Substitutions in an antibody Fv modelled against a Chitinophagaceae 3-hydroxyacyl-ACP dehydratase

Target, 3-hydroxyacyl-ACP dehydratase (possibly one domain of the protein): MLQENILELVPQRPPFLMIDGVLASDDKKTVTSFIIKEDNILVKDGKFSEAGLIENIAQTAAARAGVTALRKNKPVAIGYIAAVQNLEIIALPEVNNTIHTEITADNEILNVLLISGTATCNGKLLAKCNMKIFIDQNKKPQT

Starting Fv: VH: EVQLVQSGAEVKKPGASVKVSCKASGYTDTRSAVHWVRQAPGQGLEWMGRINLYSGNTNYAQKFQGRVTMTRDTSISTAYMELSRLRSDDTAVYYCARRASKYWGQGTLVTVSS VL: QSVLTQPPSVSEAPRQRVTISCSGSSSNIIYTAVHWYQQLPGKAPKLLIYYNDDRAAGVSDRFSGSKSGTSASLAISGLQSEDEADYYCAAVHENGYYTVFGGGTKLTVL

This is the structural model for those sequences.
Amino acid sequence: MLQENILELVPQRPPFLMIDGVLASDDKKTVTSFIIKEDNILVKDGKFSEAGLIENIAQTAAARAGVTALRKNKPVAIGYIAAVQNLEIIALPEVNNTIHTEITADNEILNVLLISGTATCNGKLLAKCNMKIFIDQNKKPQT
Amino acid sequence: EVQLVQSGAEVKKPGASVKVSCKASGYTDTRSAVHWVRQAPGQGLEWMGRINLYSGNTNYAQKFQGRVTMTRDTSISTAYMELSRLRSDDTAVYYCARRASKYWGQGTLVTVSS
Amino acid sequence: QSVLTQPPSVSEAPRQRVTISCSGSSSNIIYTAVHWYQQLPGKAPKLLIYYNDDRAAGVSDRFSGSKSGTSASLAISGLQSEDEADYYCAAVHENGYYTVFGGGTKLTVL
């Protein structure tokens, strides 16, 4: 599949968009890529912030939901971060590096998605966490 | 359902430029991207680049950087690919594709001969 | 940089099963899913399989995809003469912007 436009997959828009594209998505895992640019709003002193990494992981989960919605020919739903647990920040990546983020869909109970997420750069771990994401099935991004 | 209609075949001389159009009809979404893929006679598919229809931002394959320009006019649902400084090995069928390659144009034959 | 390698041709008898391989020349394919296209003679490419193993709408369940490590496969069961075509694998480059096609495989049904 030629690379999907990320704007079809997630409700976030510039300057709050913290993923560039989906590299893979199957029934358990989704992988995204993101090039950190100097003018990114979550860059400080040439490095992508902790908040940036957390948002990048959360938007990877949103992209997974977006891929699933497009497969089923349905609108992309809005999700909210309900909790971040077991957060470990090993390093903050510098501008002009590409990060790869993998999420695993651990469980879904009602409208709550439980994921495990990791962000890496050049094969080295940057951050990992667990997230609870509420999916609002009644609210949809403008189409 | 989306139908992509491309401009007609063209014959060009080496050193000239060609501009191929790709018009979408039916359902259109400015959040979509348009990809350009070419195929030389008897050869495989070669990705040239893409344009984000929302922002106008482009990404080009390194081979074409400096020779290709991709643009769009959202008011008429049309994307364009322009290739300059044509050579005989640019002879190919040029395709546009939308919605992550769900929809393809019919192809435009560009022949470069002296 | 990334290269996807496919056999130039495969052939098999009607009603049999064939597989077409696609392998990466670098570790980049570890991060990315593989997609498959069918191109009938004189036609534009058609998406068959995306994200390794999902069939596109309207594609027969005789077509299946899989990926293991740096190698992916397209399998076609119950071969029919209408399956004679060129088949391409593709993947998004690990930078998220570029697409790479394999060289293509010509399928002949004998």

The site combines the target's N-terminal segment, M1 to E8, with a strand spanning V22 to S25 and nearby residues including I35, V67, R71 and H100. The heavy chain (HC) mainly meets the N-terminal segment, while the light chain (LC) covers its first residues and the strand. Antibody residues carry the prefix HC or LC and are numbered sequentially along each chain. All structures and effects on binding described here come from computation, not experiment. Each mutant is built on, and compared with, the current lead, initially the starting Fv.

HC S32A, in CDR-H1, is predicted to be tolerated. The serine packs against target E8 and makes a backbone hydrogen bond with target N5, whereas alanine only grazes both. HC H35 also loses its packing on target Q3, while LC Y51 gains contact with target M1. The hydroxyl seems dispensable, but its removal offers no advantage, and serine stays.

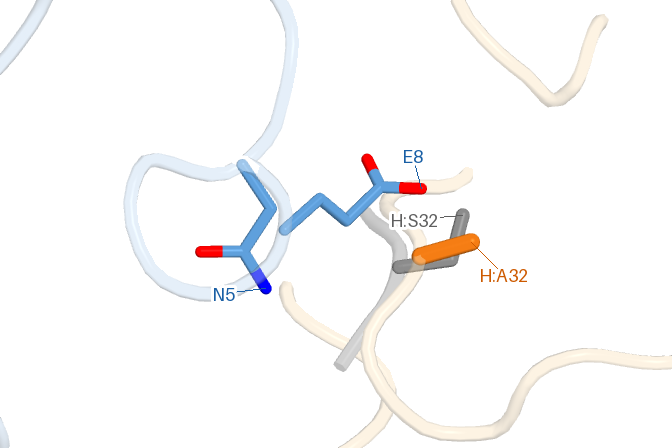
HC S32A beside target N5 and E8, with the old side chain gray, the new one orange and target residues blue. Dashes in these pictures mark polar contacts in a single prediction; a bond that most other predictions lack is treated as absent in the text.

With HC A100L, in CDR-H3, the modelled interface deteriorates. Alanine touches target M1 and E4; leucine keeps only E4, and LC Y51 loses contact with target S25. The larger side chain probably crowds the target's N-terminus, so added hydrophobic bulk brings no extra packing.

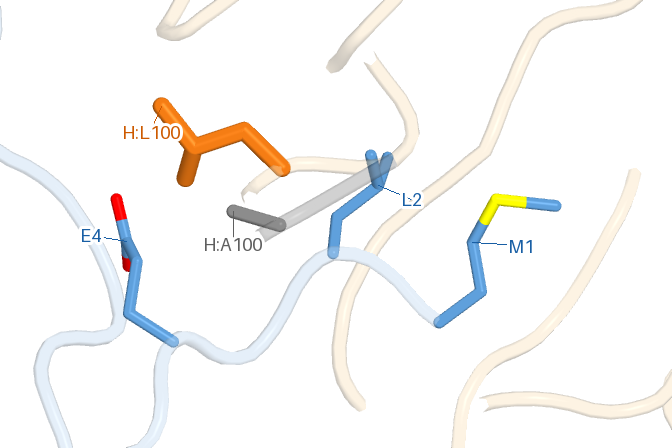
HC A100L with target M1, L2 and E4.

LC Y31R, in CDR-L1, is predicted to be advantageous. The tyrosine merely brushes target L23, A24, V31 and H100, while arginine packs against H100. Its long, flexible side chain may settle against the histidine more readily than a rigid ring can. This mutant becomes the current lead.

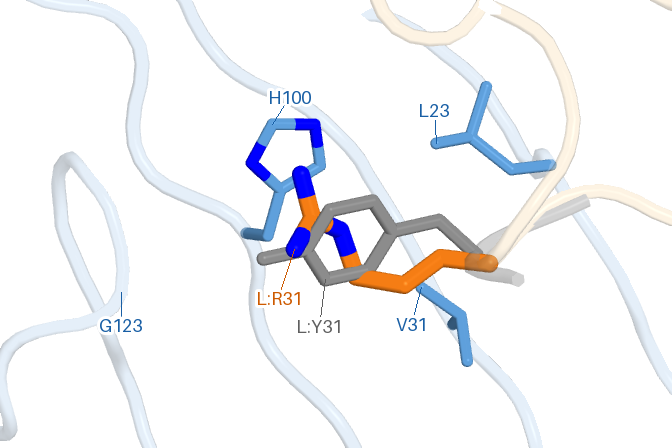
LC Y31R with target L23, V31 and H100.

LC Y51R, in CDR-L2, is predicted to be severely damaging. Tyrosine hydrogen-bonds to target E4 and packs against E4, V22, A24, S25 and V67. With arginine, no reliable binding arrangement emerges. Although it could in principle pair with E4, a charged, flexible side chain is probably a poor replacement for a ring on this largely nonpolar patch.

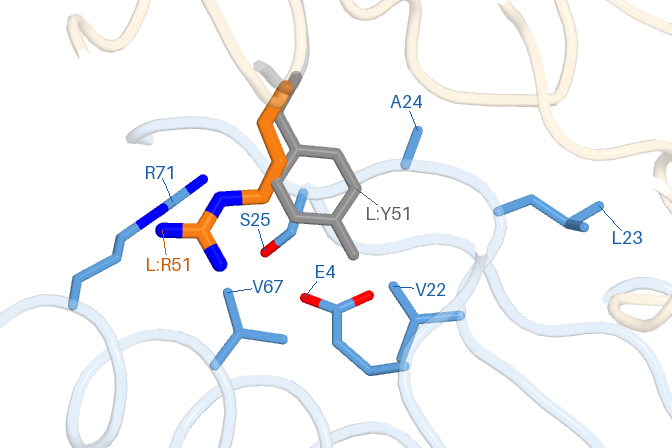
LC Y51R laid onto the earlier design's pose, near target E4, V22, A24, S25 and V67.

The modelled interface deteriorates sharply with HC N52W, in CDR-H2. Asparagine, which hydrogen-bonds to target N5 in the starting model, lies only lightly against N5 and L7 in the current lead. Tryptophan packs on target I6 and L7 instead. These hydrophobic contacts may come at the cost of crowding a position suited to a small polar group.

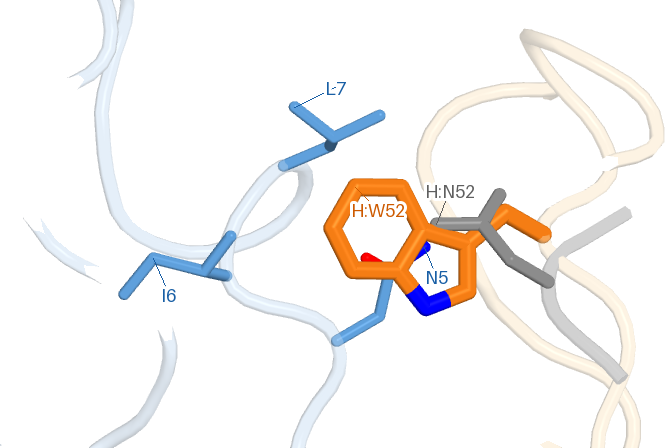
HC N52W with target N5, I6 and L7.

LC V92Q, in CDR-L3, is predicted to be damaging. Valine packs against both target Q3 and L23, linking the N-terminal segment to the strand. Glutamine retains only Q3, suggesting that a polar amide suits the neighboring leucine less well than a compact hydrocarbon does.

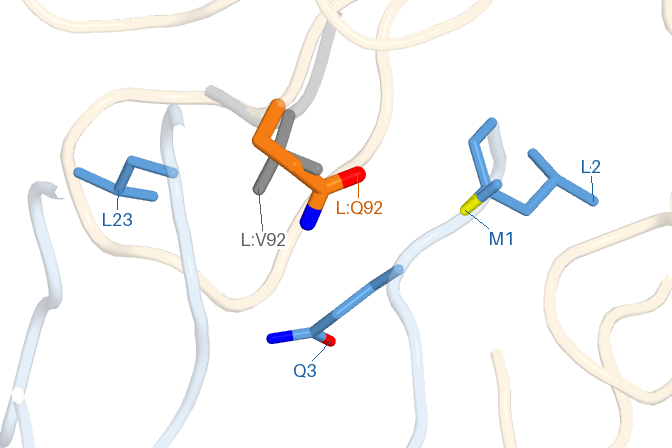
LC V92Q with target Q3 and L23.

With LC Y97E, also in CDR-L3, the modelled interface improves. Both side chains pack against target I35, and the tyrosine's initial hydrogen bond to target D20 is already absent from the current lead. The ring is evidently unnecessary, but the contacts do not explain the gain. The substitution joins LC Y31R in the current lead.

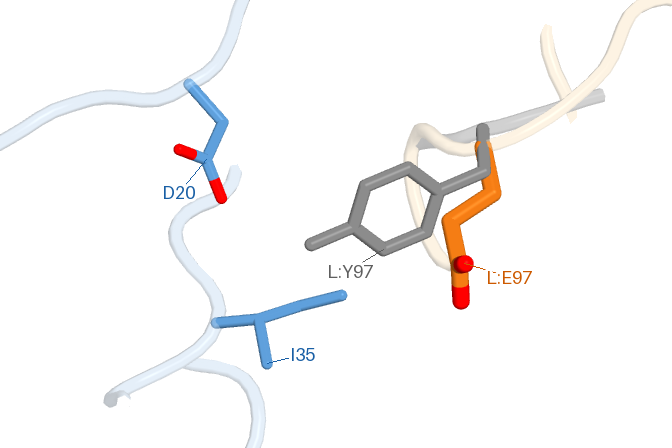
LC Y97E with target D20 and I35.

HC Y54R, in CDR-H2, is predicted to be damaging. Tyrosine rests on target L7, whereas arginine hydrogen-bonds to the backbone of target T143, the last residue of the chain. HC R31 also loses its packing on L7, and HC S32 its backbone hydrogen bond with target N5. A bond to a potentially mobile terminus seems poor compensation for uncovering the leucine.

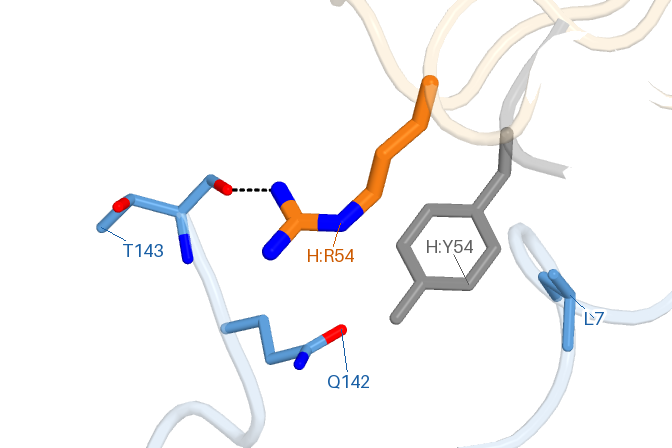
HC Y54R with target L7, Q142 and T143.

HC N52S, in CDR-H2, is predicted to be advantageous. In this comparison both asparagine and serine hydrogen-bond to target N5. HC R31 gains packing on target E8, although HC D29 also moves near that like-charged residue. A shorter side chain may let the heavy-chain loops sit closer while preserving the bond, consistent with the poor result for tryptophan. The current lead now carries this substitution too.

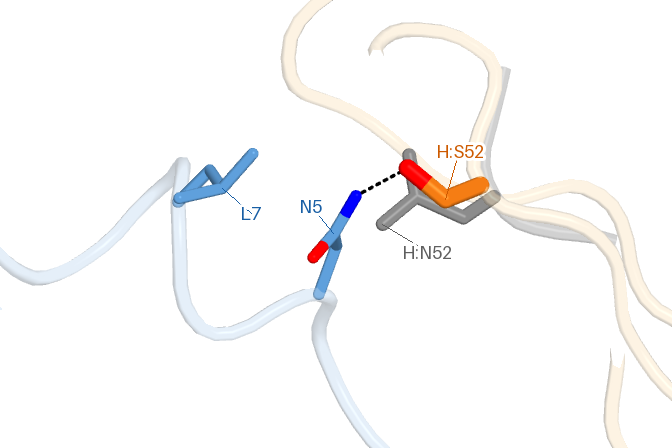
HC N52S with target N5 and L7.

LC Y51L, in CDR-L2, makes the modelled interface deteriorate greatly. The tyrosine here contacts target M1, V22, A24, S25 and V67 and hydrogen-bonds to E4; the leucine mutant has no dependable placement. Taken with arginine, this suggests that hydrophobicity alone is insufficient and that the broad ring, its hydroxyl or both are needed.

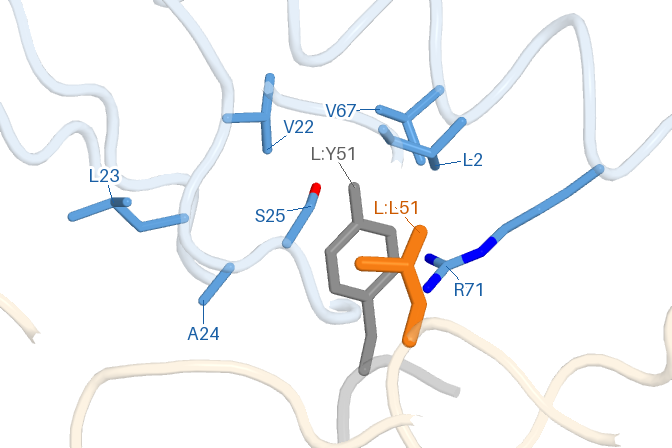
LC Y51L with target V22, A24, S25 and V67.

LC T32L, in CDR-L1, is predicted to be highly damaging. Threonine packs against target L23, but with leucine the position of the Fv becomes uncertain. The adjacent LC A33 makes a backbone-to-backbone hydrogen bond with L23, so a longer side chain may disturb a close fit between loop and strand.

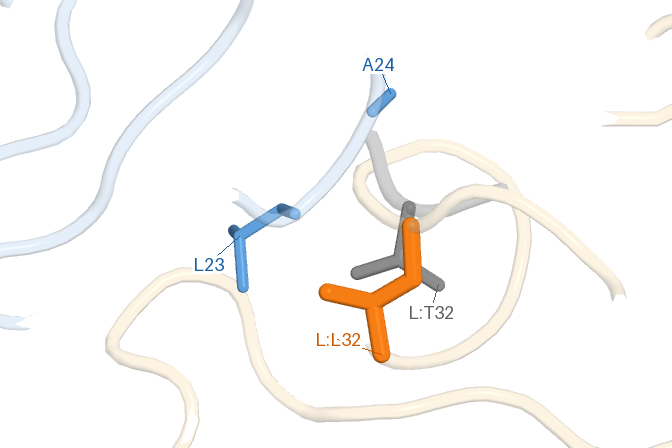
LC T32L laid onto the earlier design's pose, beside target L23 and A24.

For HC R99I, in CDR-H3, the prediction is again severe damage. Arginine has only marginal contact with target E8; isoleucine makes no consistent target contact, and the Fv adopts a different orientation. So small a lost contact hardly explains the effect. The arginine may support the loop's shape or offset nearby negative charge.

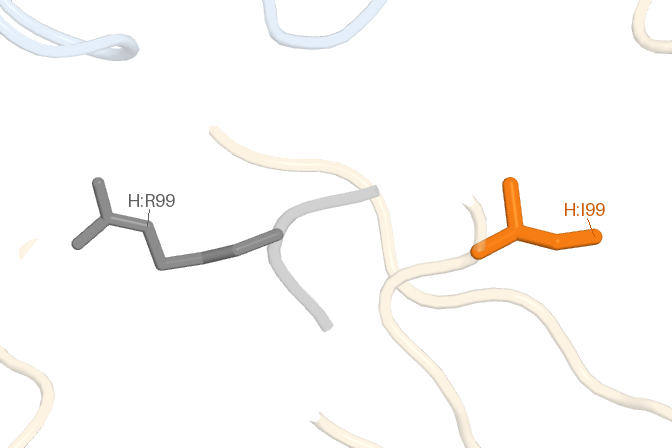
HC R99I, with the old binder laid onto the new pose and no target residue close enough to draw.

The modelled interface deteriorates heavily with LC T99W, in CDR-L3. Threonine only skims target L2, yet the tryptophan mutant yields no trustworthy complex. Several residues from both chains already surround L2, and an indole probably overfills the space.

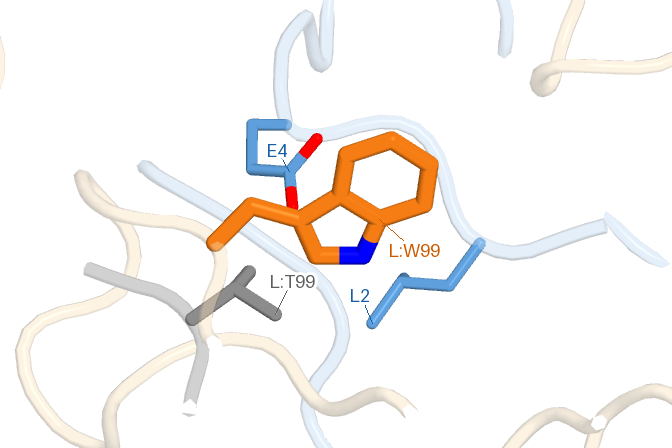
LC T99W with target L2 and E4.

LC T32E, in CDR-L1, is predicted to be strongly damaging. Threonine's packing on target L23 gives way to a complex that cannot be modelled with confidence. Since both a nonpolar and a charged replacement fare badly, threonine's short, branched shape or its hydroxyl is likely to matter.

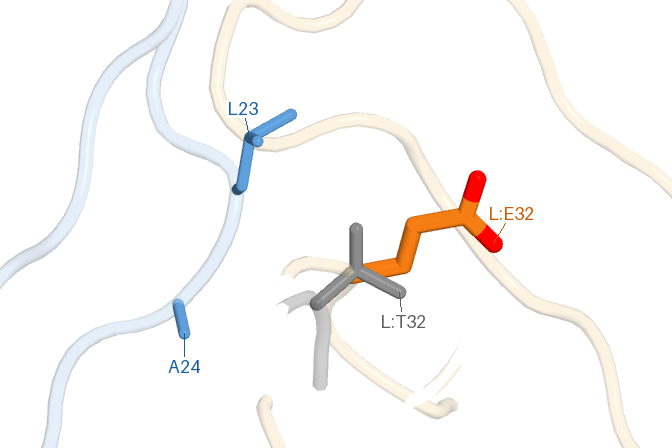
LC T32E laid onto the earlier design's pose, beside target L23 and A24.

With LC H35I, in CDR-L1, the modelled interface deteriorates drastically. Histidine packs against target M1 and hydrogen-bonds to its backbone, whereas the isoleucine mutant finds no well-defined arrangement. An aliphatic side chain cannot make that bond, which plausibly helps anchor the N-terminus.

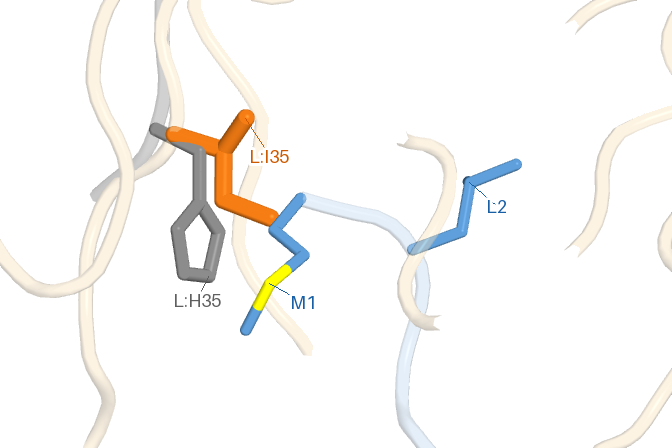
LC H35I laid onto the earlier design's pose, beside target M1 and L2.

LC Y50R, in the framework, is predicted to be tolerated. Both residues pack against target M1 and R71, though arginine places a positive charge near R71. Elsewhere, HC R99 gains a salt bridge with target E8 and LC D54 gains packing on R71. Gains and repulsion may cancel, and tyrosine is retained.

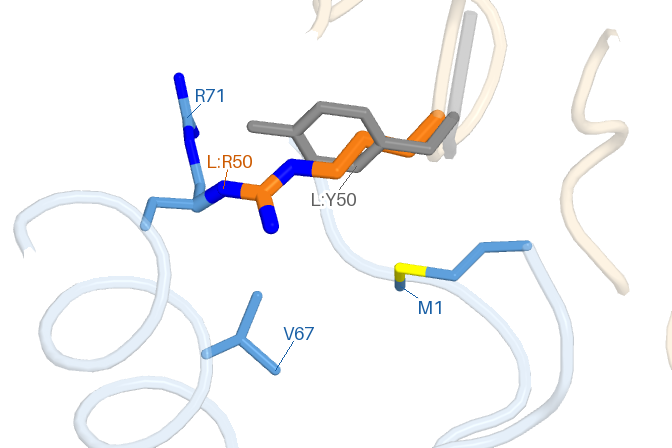
LC Y50R with target M1, V67 and R71.

The best design combines HC N52S with LC Y31R/Y97E. Its interface is modelled with confidence and is predicted to be far better than that of the starting Fv.

Final Fv: VH: EVQLVQSGAEVKKPGASVKVSCKASGYTDTRSAVHWVRQAPGQGLEWMGRISLYSGNTNYAQKFQGRVTMTRDTSISTAYMELSRLRSDDTAVYYCARRASKYWGQGTLVTVSS VL: QSVLTQPPSVSEAPRQRVTISCSGSSSNIIRTAVHWYQQLPGKAPKLLIYYNDDRAAGVSDRFSGSKSGTSASLAISGLQSEDEADYYCAAVHENGEYTVFGGGTKLTVL

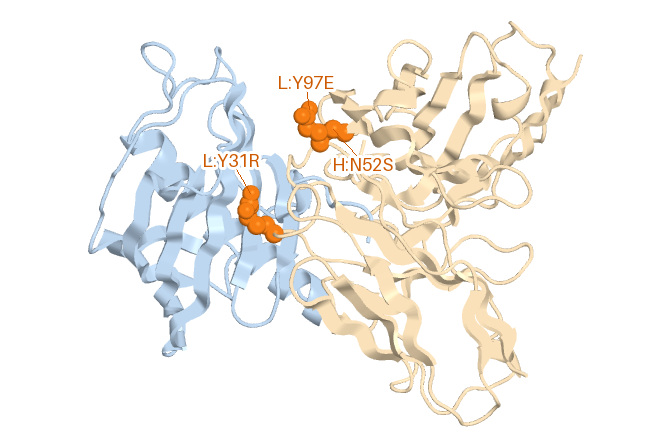
The whole final complex, with the target pale blue, the binder pale orange and the side chains that differ from the start as orange spheres.

The predictions favor a binder that closely encloses the target's N-terminus, with a hydrogen-bonding histidine at LC 35 against M1 and small residues at HC 100 and LC 99. Along the target strand, they favor tyrosine at LC 51, spanning V22, A24, S25 and V67 while bonding to E4, with threonine at LC 32 and valine at LC 92 against L23. Target N5 is best served by a small polar residue at HC 52, L7 by an aromatic ring at HC 54, and H100 by arginine at LC 31. Glutamate at LC 97 and arginine at HC 99 are also preferred, for reasons the contacts leave open, while HC 32 and LC 50 allow some variation. The changes to avoid are extra bulk near the N-terminal segment or L23, loss of the side-chain hydrogen bonds to M1 and E4, and polar or charged replacements for the residues covering L7, L23 and the V22 patch.